Biochemist: The target is a bacterial Immunity protein 63 domain-containing protein, or possibly one domain of it: MARKIDAPIEFLPAIGRSPYDAEPHVEIRNGELFYVVVERGKEIRRDKAVDLDDLLYLIFKTITFDMACRYLIRLGTDSTDQRSIIFSKQEELLGILNEEWKLLVQVEHAEV

The starting design is a 64-residue minibinder: MSSSSSDERILEEIGLLILAALRRLAEAVGPEADEYFERLASYLSRAASGASPEERERFERLIR

The predicted pose of the binder on its target:
């Protein structure tokens, strides 16, 4: 069984009060929701989610990006279009979950 | 009345919604999403071991 995809599970946010500071994770502070990214023991990003839908968008942006990267690896292409392939696949995956999420991430991709 | 009990319920709801979304992905794209679903379901099952019977039933319905 090929397990090089096991790394994606490490990007899922911690649910509950896990003692691991896995990256990324979710925090609740004073009734507010945060999406937090930690790398090598340092917090590098903290996004306040305006509501539960916004938090889920942040979570699934990470998951679908990782899925898109794995998709590119399976294609085995040396193409200079690798970023475009990843972005297009991530947009497709988010659209399966929520069409508004697809539109939101398309805007972000256009700004890169 | 407890804010930490309220926080635990919110986190459980987040986990249940993530499972529902992963299920939709697995139905649409198949095996590439199944691994995420199985790992999260296993994590939530362990975390729910102290949950009330009602909370456990909601969780189990979603992961079926």
């Amino acid at each position: 069984m090929a397990r090089k995809i096991d790394a994606p599970i490490e990007f899922l946010p911690a649910i509950g009060r896990s003692p691991y500071d896995a990256e990324p994770h979710v925090e609740i502070r004073n009734g507010e929701l945060f999406y937090v990214v930690v790398e090598r023991g340092k917090e590098i990003r903290r996004d306040k989610a305006v509501d539960l839908d916004d938090l889920l968008y942040l979570i699934f942006k990470t998951i679908t990006f990782d899925m898109a990267c794995r998709y590119l690896i399976r294609l085995g292409t040396d193409s200079t279009d690798q970023r475009s392939i990843i972005f297009s696949k991530q947009e497709e995956l988010l659209g399966i979950l929520n069409e508004e999420w697809k539109l939101l991430v398309q805007v972000e991709h256009a700004e890169v | 009345m407890s804010s930490s009990s309220s926080d635990e319920r919110i986190l459980e709801e987040i986990g249940l919604l993530i499972l529902a979304a992963l299920r939709r992905l697995a139905e649409a794209v198949g095996p590439e999403a199944d691994e995420y679903f199985e790992r999260l379901a296993s994590y939530l099952s362990r975390a729910a071991s102290g949950a009330s019977p009602e909370e456990r039933e909601r969780f189990e319905r979603l992961i079926r």

Where does it sit?

Structural biologist: Its first helix lies along a hydrophobic surface running from target I28 past L52 and F60 to I96 and L97. Its second helix meets target M67 and the charged D66, R70 and R74. All structures and outcomes here are computed predictions, untested by experiment.

Biochemist: With the starting design as the current lead, is the mutant E8A, R24L, Y36W an upgrade for binding?

Structural biologist: No, it's a large predicted downgrade, with no reliable pose. Binder E8 has no steady contact, but R24 hydrogen-bonds to the backbone of target I96 and L97, and Y36 to target D66 and R70. Leucine cannot make such bonds, and tryptophan lacks tyrosine's hydroxyl.

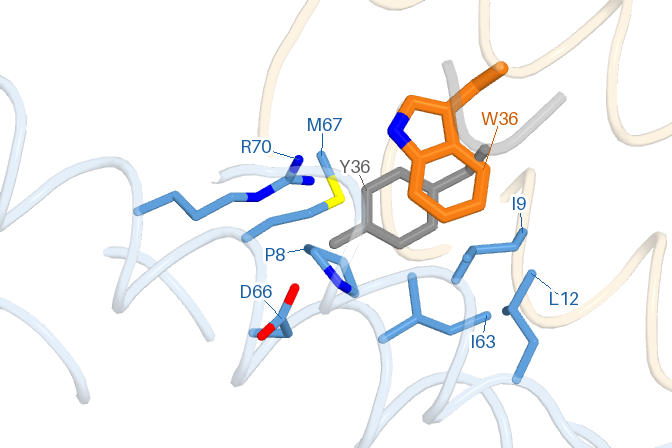
Y36W overlaid on the earlier pose, with the old side chain gray, the new one orange, and target residues including D66, M67 and R70 blue. Here and below, any dashes link polar atoms that lie close in one sampled model; the text counts only contacts that most of the models share.

Biochemist: Would I18T, A21D, A33G be expected to raise or lower binding?

Structural biologist: Lower it sharply, most likely; no clear placement emerges. In the lead, binder I18 rests on target I59 and F60, and binder A21 on target F60 and L97. Burying aspartate there is probably costly, though threonine is also less hydrophobic and glycine can loosen a helix.

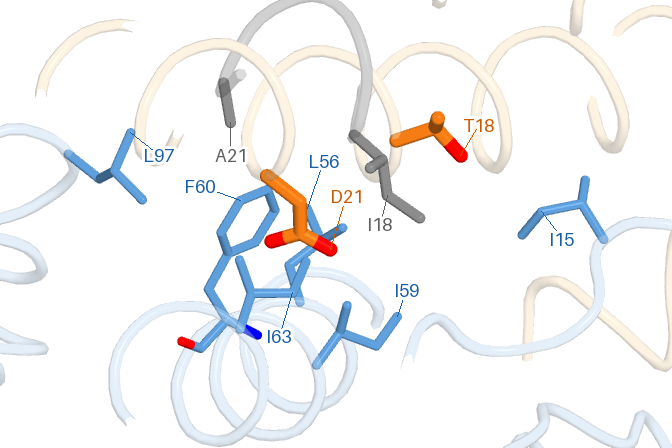
I18T and A21D overlaid on the earlier pose, near target I59, F60 and L97.

Biochemist: Is R24F, E35D, Y36Q beneficial, detrimental or neutral?

Structural biologist: Strongly detrimental in the prediction, and the pose is uncertain. Binder E35 only grazes target R70. Likelier causes are losing binder R24's hydrogen bonds and the Y36 ring that covers target I63 and M67.

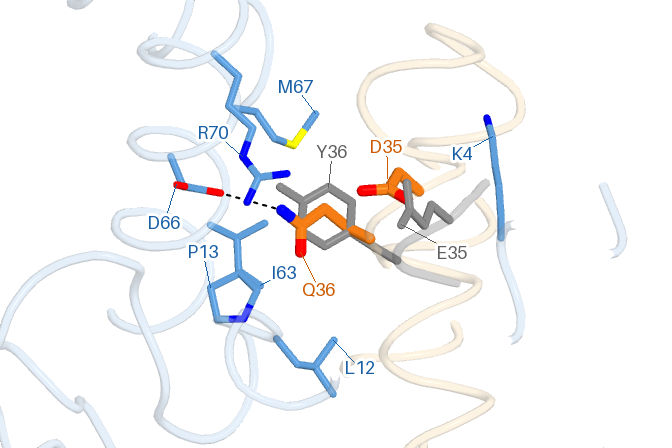
Y36Q and E35D near target I63, D66, M67 and R70.

Biochemist: How does L11K, R24Y, Y43F look?

Structural biologist: Poor; predicted binding deteriorates, in a different pose. Binder position 11 loses target I28, which F43 now reaches. Binder Y24 lies against target F60, L97 and W101 and hydrogen-bonds to N98, apparently not making up for arginine's backbone bonds and the original fit.

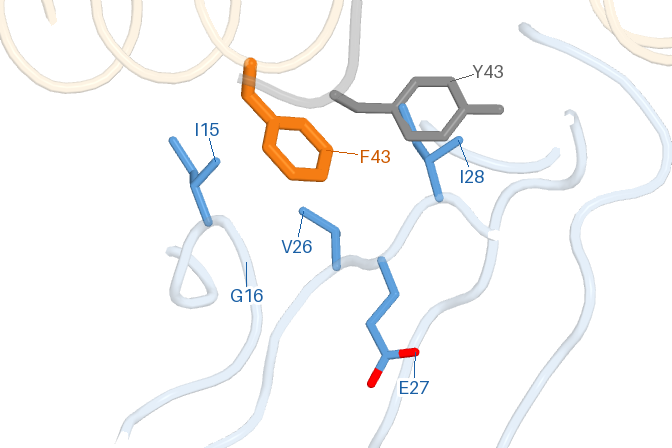
Y43F with the old binder overlaid on the new pose, near target I15, E27 and I28.

Biochemist: Suppose someone swaps in D7Q, A21I, A28E. An upgrade?

Structural biologist: No, the prediction is more of a wash, so the lead stays. Binder positions 7 and 28 keep their partners, target I28 and I96. Binder I21 adds target L56, but the pose shifts and binder L25 leaves target F60, perhaps cancelling the gain.

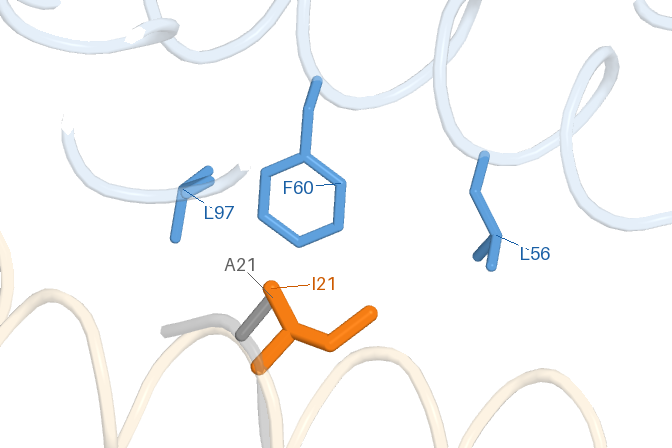
A21I beside target L56, F60 and L97.

Biochemist: Is L17Y, L40E, L44I an upgrade over the current lead?

Structural biologist: No, it's a predicted downgrade. Binder positions 40 and 44 lack steady contacts before and after, while Y17 keeps target L56 but loses L52. The ring may fit poorly: the pose shifts, separating binder I14 from target L55 and breaking binder E32's salt bridge to target R74 and binder Y36's bond to target D66.

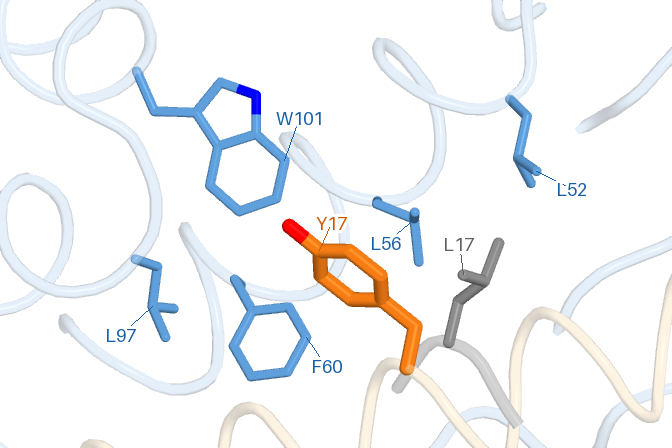
L17Y near target L52, L56 and F60.

Biochemist: Should I14Q, L17F, E32P raise or lower binding?

Structural biologist: Lower it, most likely, with no dependable pose. Binder I14 and L17 normally cover target L52, L55 and L56, which should suit aliphatic side chains. Proline also removes the salt bridge to target R74, so the blame cannot be divided.

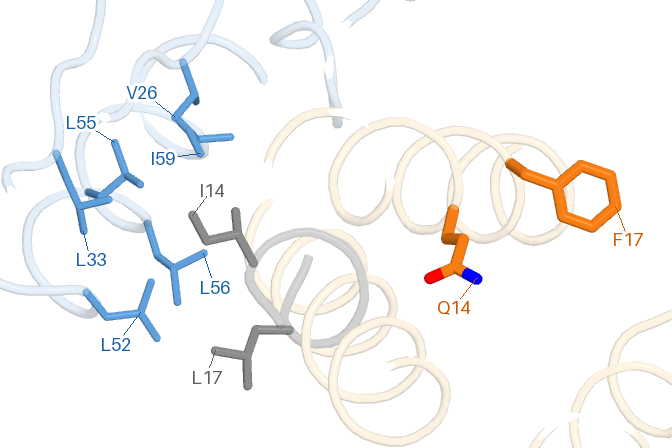
I14Q and L17F overlaid on the earlier pose, near target L52, L55 and L56.

Biochemist: Which label fits L22Y, E35W, Y43W?

Structural biologist: Detrimental, by a wide predicted margin, and the placement is unresolved. Binder L22 sits against target F60, where tyrosine may be too bulky. Binder E35 and Y43 only brush target R70 and A14, so their old contacts explain little.

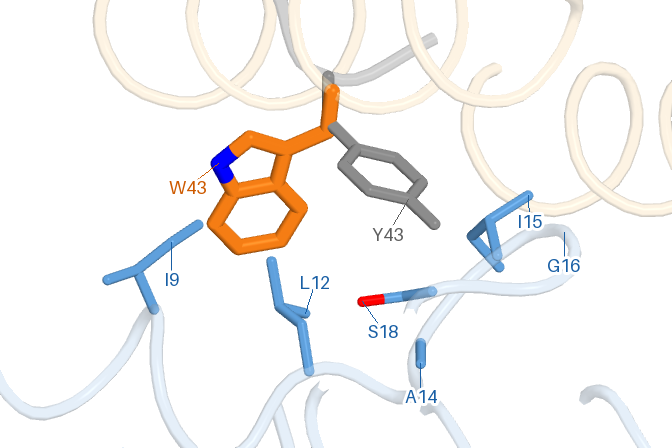
Y43W overlaid on the earlier pose, near target L12, A14 and I15.

Biochemist: How does R24L, L25S, E35A look?

Structural biologist: Very poor; predicted binding falls steeply, without a trustworthy pose. Binder L25 nestles among target F60, M67, L93, I96 and L97. Small, polar serine would leave that hollow underfilled, while binder R24's hydrogen bonds go too.

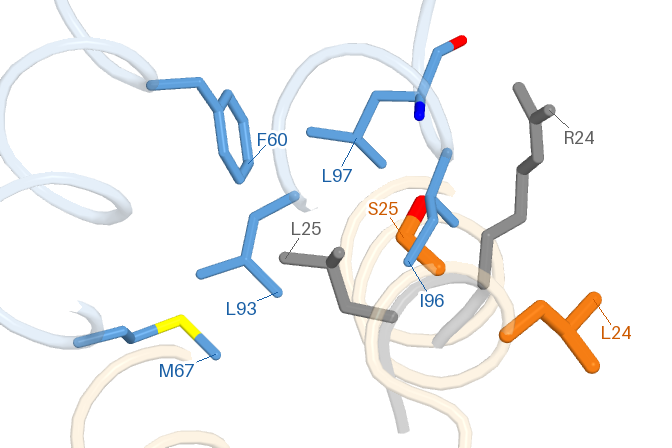
L25S and R24L overlaid on the earlier pose, near target F60, L93, I96 and L97.

Biochemist: Suppose we take I10L, G15Q, A21S. Would that be an upgrade?

Structural biologist: Yes, a large predicted upgrade, and it becomes the current lead. Binder L10 reaches target L33 as well as I28, S21 keeps alanine's partners, and position 15 still has no steady contact. As the pose shifts, binder D7 hydrogen-bonds to the backbone of target N30 and G31, and binder E32 gains a salt bridge to target K89. Leucine's shape may seat the helix better, but no replacement is isolated.

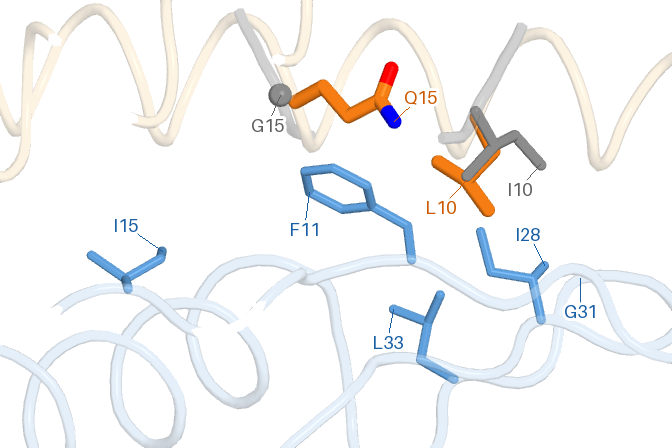
I10L and G15Q near target I28, G31 and L33.

Biochemist: Is Q15G, L40E, Y43R an upgrade over that lead?

Structural biologist: Yes, it's a predicted upgrade, and all three replacements carry forward. Binder R43 now lies against target F11, while position 40 goes from resting on that ring to skimming it. Restored binder G15 has no steady contact. Arginine can pair favorably with aromatic rings, but the contacts don't fully explain the gain: the pose shifts, costing binder D7 its new bonds and binder V29 its contact with target L93.

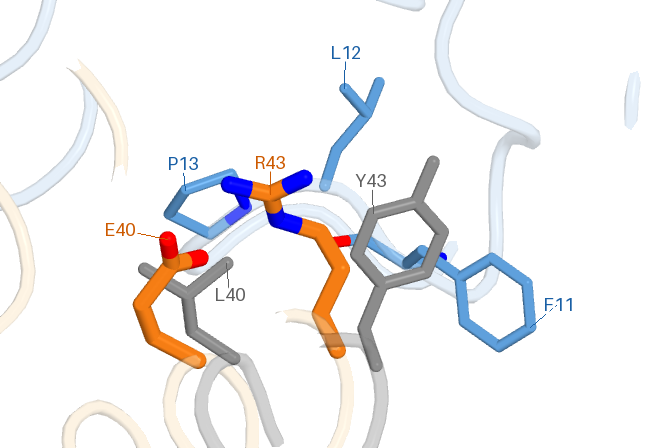
Y43R and L40E beside target F11, L12 and P13.

Biochemist: Would L17I, L22M, E32K be expected to raise or lower binding?

Structural biologist: Lower it greatly, most likely; the binder finds no convincing position. Binder E32 pairs with target R74 and K89, which should repel lysine. Reshaping the binder leucines against target L52, L56 and F60 may also contribute.

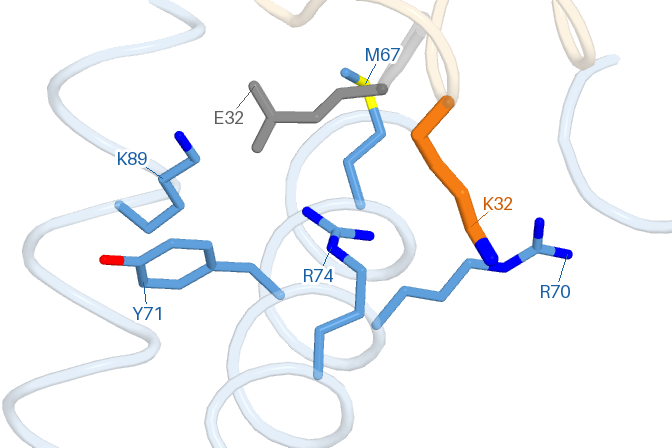
E32K overlaid on the earlier pose, near target R70, R74 and K89.

Biochemist: Choose a label for I18V, L25V, R43F.

Structural biologist: Detrimental, heavily so in the prediction. Binder V18 loses target I59, and binder V25 loses target F60, L93 and I96; valine seems too short, despite new contacts with target P13 and M67. In the shifted pose, binder F43 misses target F11 and binder E32 parts from target K89.

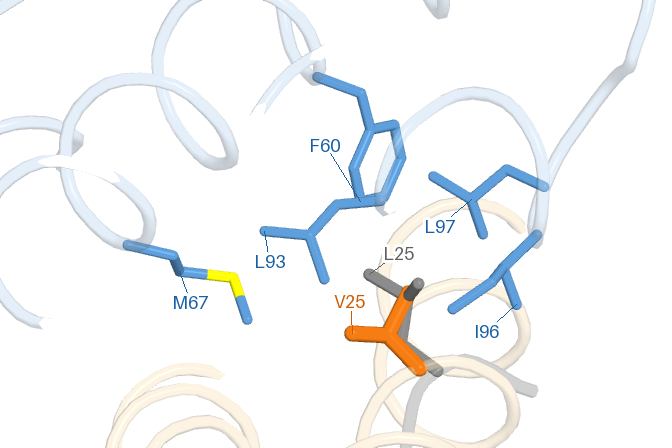
L25V among target F60, M67, L93, I96 and L97.

Biochemist: How does L11A, S21L, P53E look?

Structural biologist: Very poor; modelled binding drops far, in a different pose. Binder A11 loses target I28, and binder L21 trades target F60 and L97 for V26, L52, L55 and L56. Binder position 53 remains without a steady contact. Size at 21 is a doubtful explanation by itself, since isoleucine was tolerated earlier.

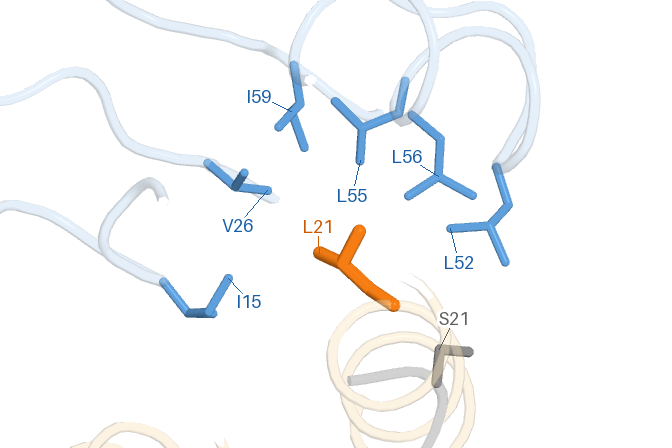
S21L with the old binder overlaid on the new pose, near target V26, L52, L55 and L56.

Biochemist: Suppose L11R, L25K, E40R go in. An upgrade?

Structural biologist: No, a large predicted downgrade, with no settled pose. Charges replace the binder leucines facing target I28 and the hollow by target F60, probably a costly exchange. Binder E40 has little contact to lose.

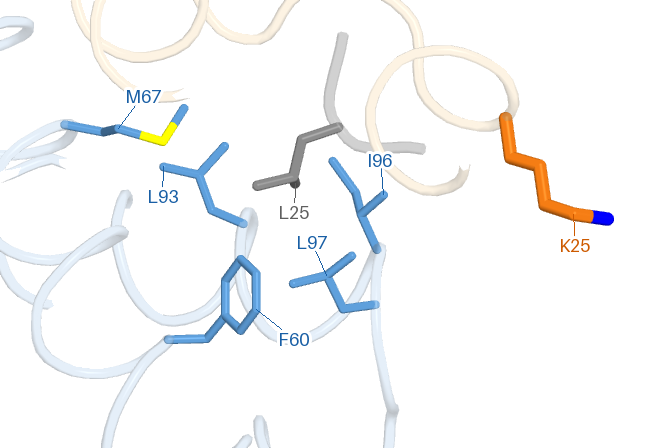
L25K overlaid on the earlier pose, near target F60, L93 and L97.

Biochemist: Is L25I, A28I, E40D an upgrade over the current lead?

Structural biologist: No, it's a steep predicted downgrade, and the pose is unreliable. Binder L25 and A28 both touch target I96. Isoleucine stays hydrophobic, but branching near the backbone at both positions may spoil the fit.

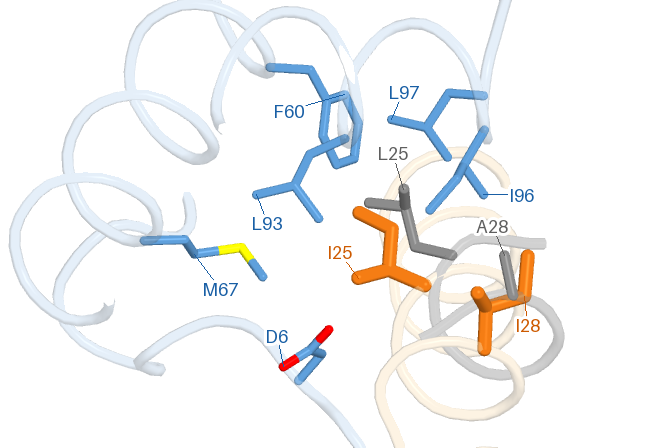
L25I and A28I near target L93, I96 and L97.

Biochemist: Should E13W, L25M, R46W raise or lower binding?

Structural biologist: Lower it substantially, most likely. Binder positions 13 and 46 have no steady contact either way. In a different pose, binder M25 keeps target F60 and L97, gains W101 and a backbone bond to I5, but loses L93 and I96. Methionine may not reproduce leucine's fit, though the tryptophans could matter too.

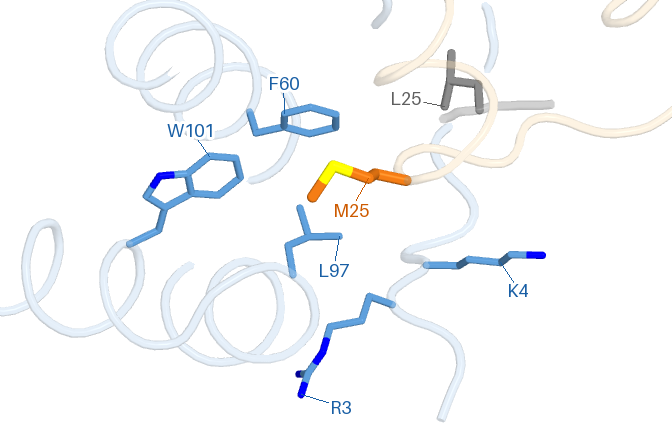
L25M with the old binder overlaid on the new pose, near target F60, L97 and W101.

Biochemist: Which design is best overall?

Structural biologist: The one carrying I10L, A21S, L40E and Y43R, predicted to bind far better than the start, with a confidently modelled interface: MSSSSSDERLLEEIGLLILASLRRLAEAVGPEADEYFEREASRLSRAASGASPEERERFERLIR

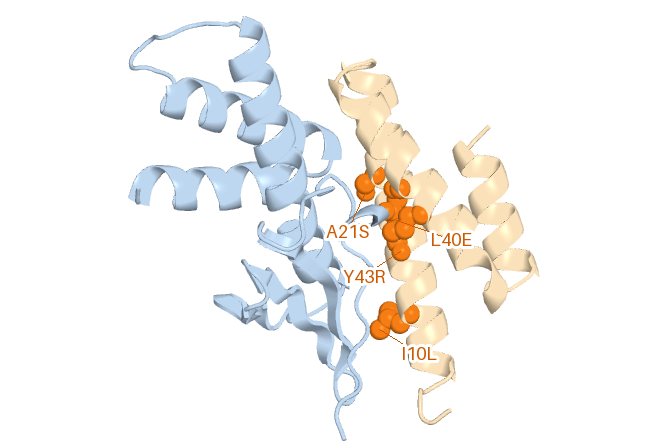
The final complex, with the target pale blue, the binder pale orange, and side chains that differ from the start as orange spheres.

Biochemist: So what does this target want?

Structural biologist: The predictions favor an aliphatic face on the binder's first helix: L10 and L11 against target I28, I14 and L17 against target L52, and I18 and L22 against target F60. Binder L25 looks especially demanding, since every mutant replacing it fares far worse, though always alongside other changes. Binder position 21 carries serine in the best design and also accommodates alanine or isoleucine.

Around that face, they favor binder R24 for bonding to the backbone of target I96 and L97, acidic E32 for target R74 and K89, and Y36 for its ring and hydrogen bonds at target D66 and R70. In the final model, binder E35 also pairs with target R70, and binder R43 rests on target F11.

They argue against charges facing the central hydrophobic surface, shortened or aromatic replacements for its aliphatic partners, a positive charge at binder position 32, and giving up the hydrogen bonds of binder R24 or Y36.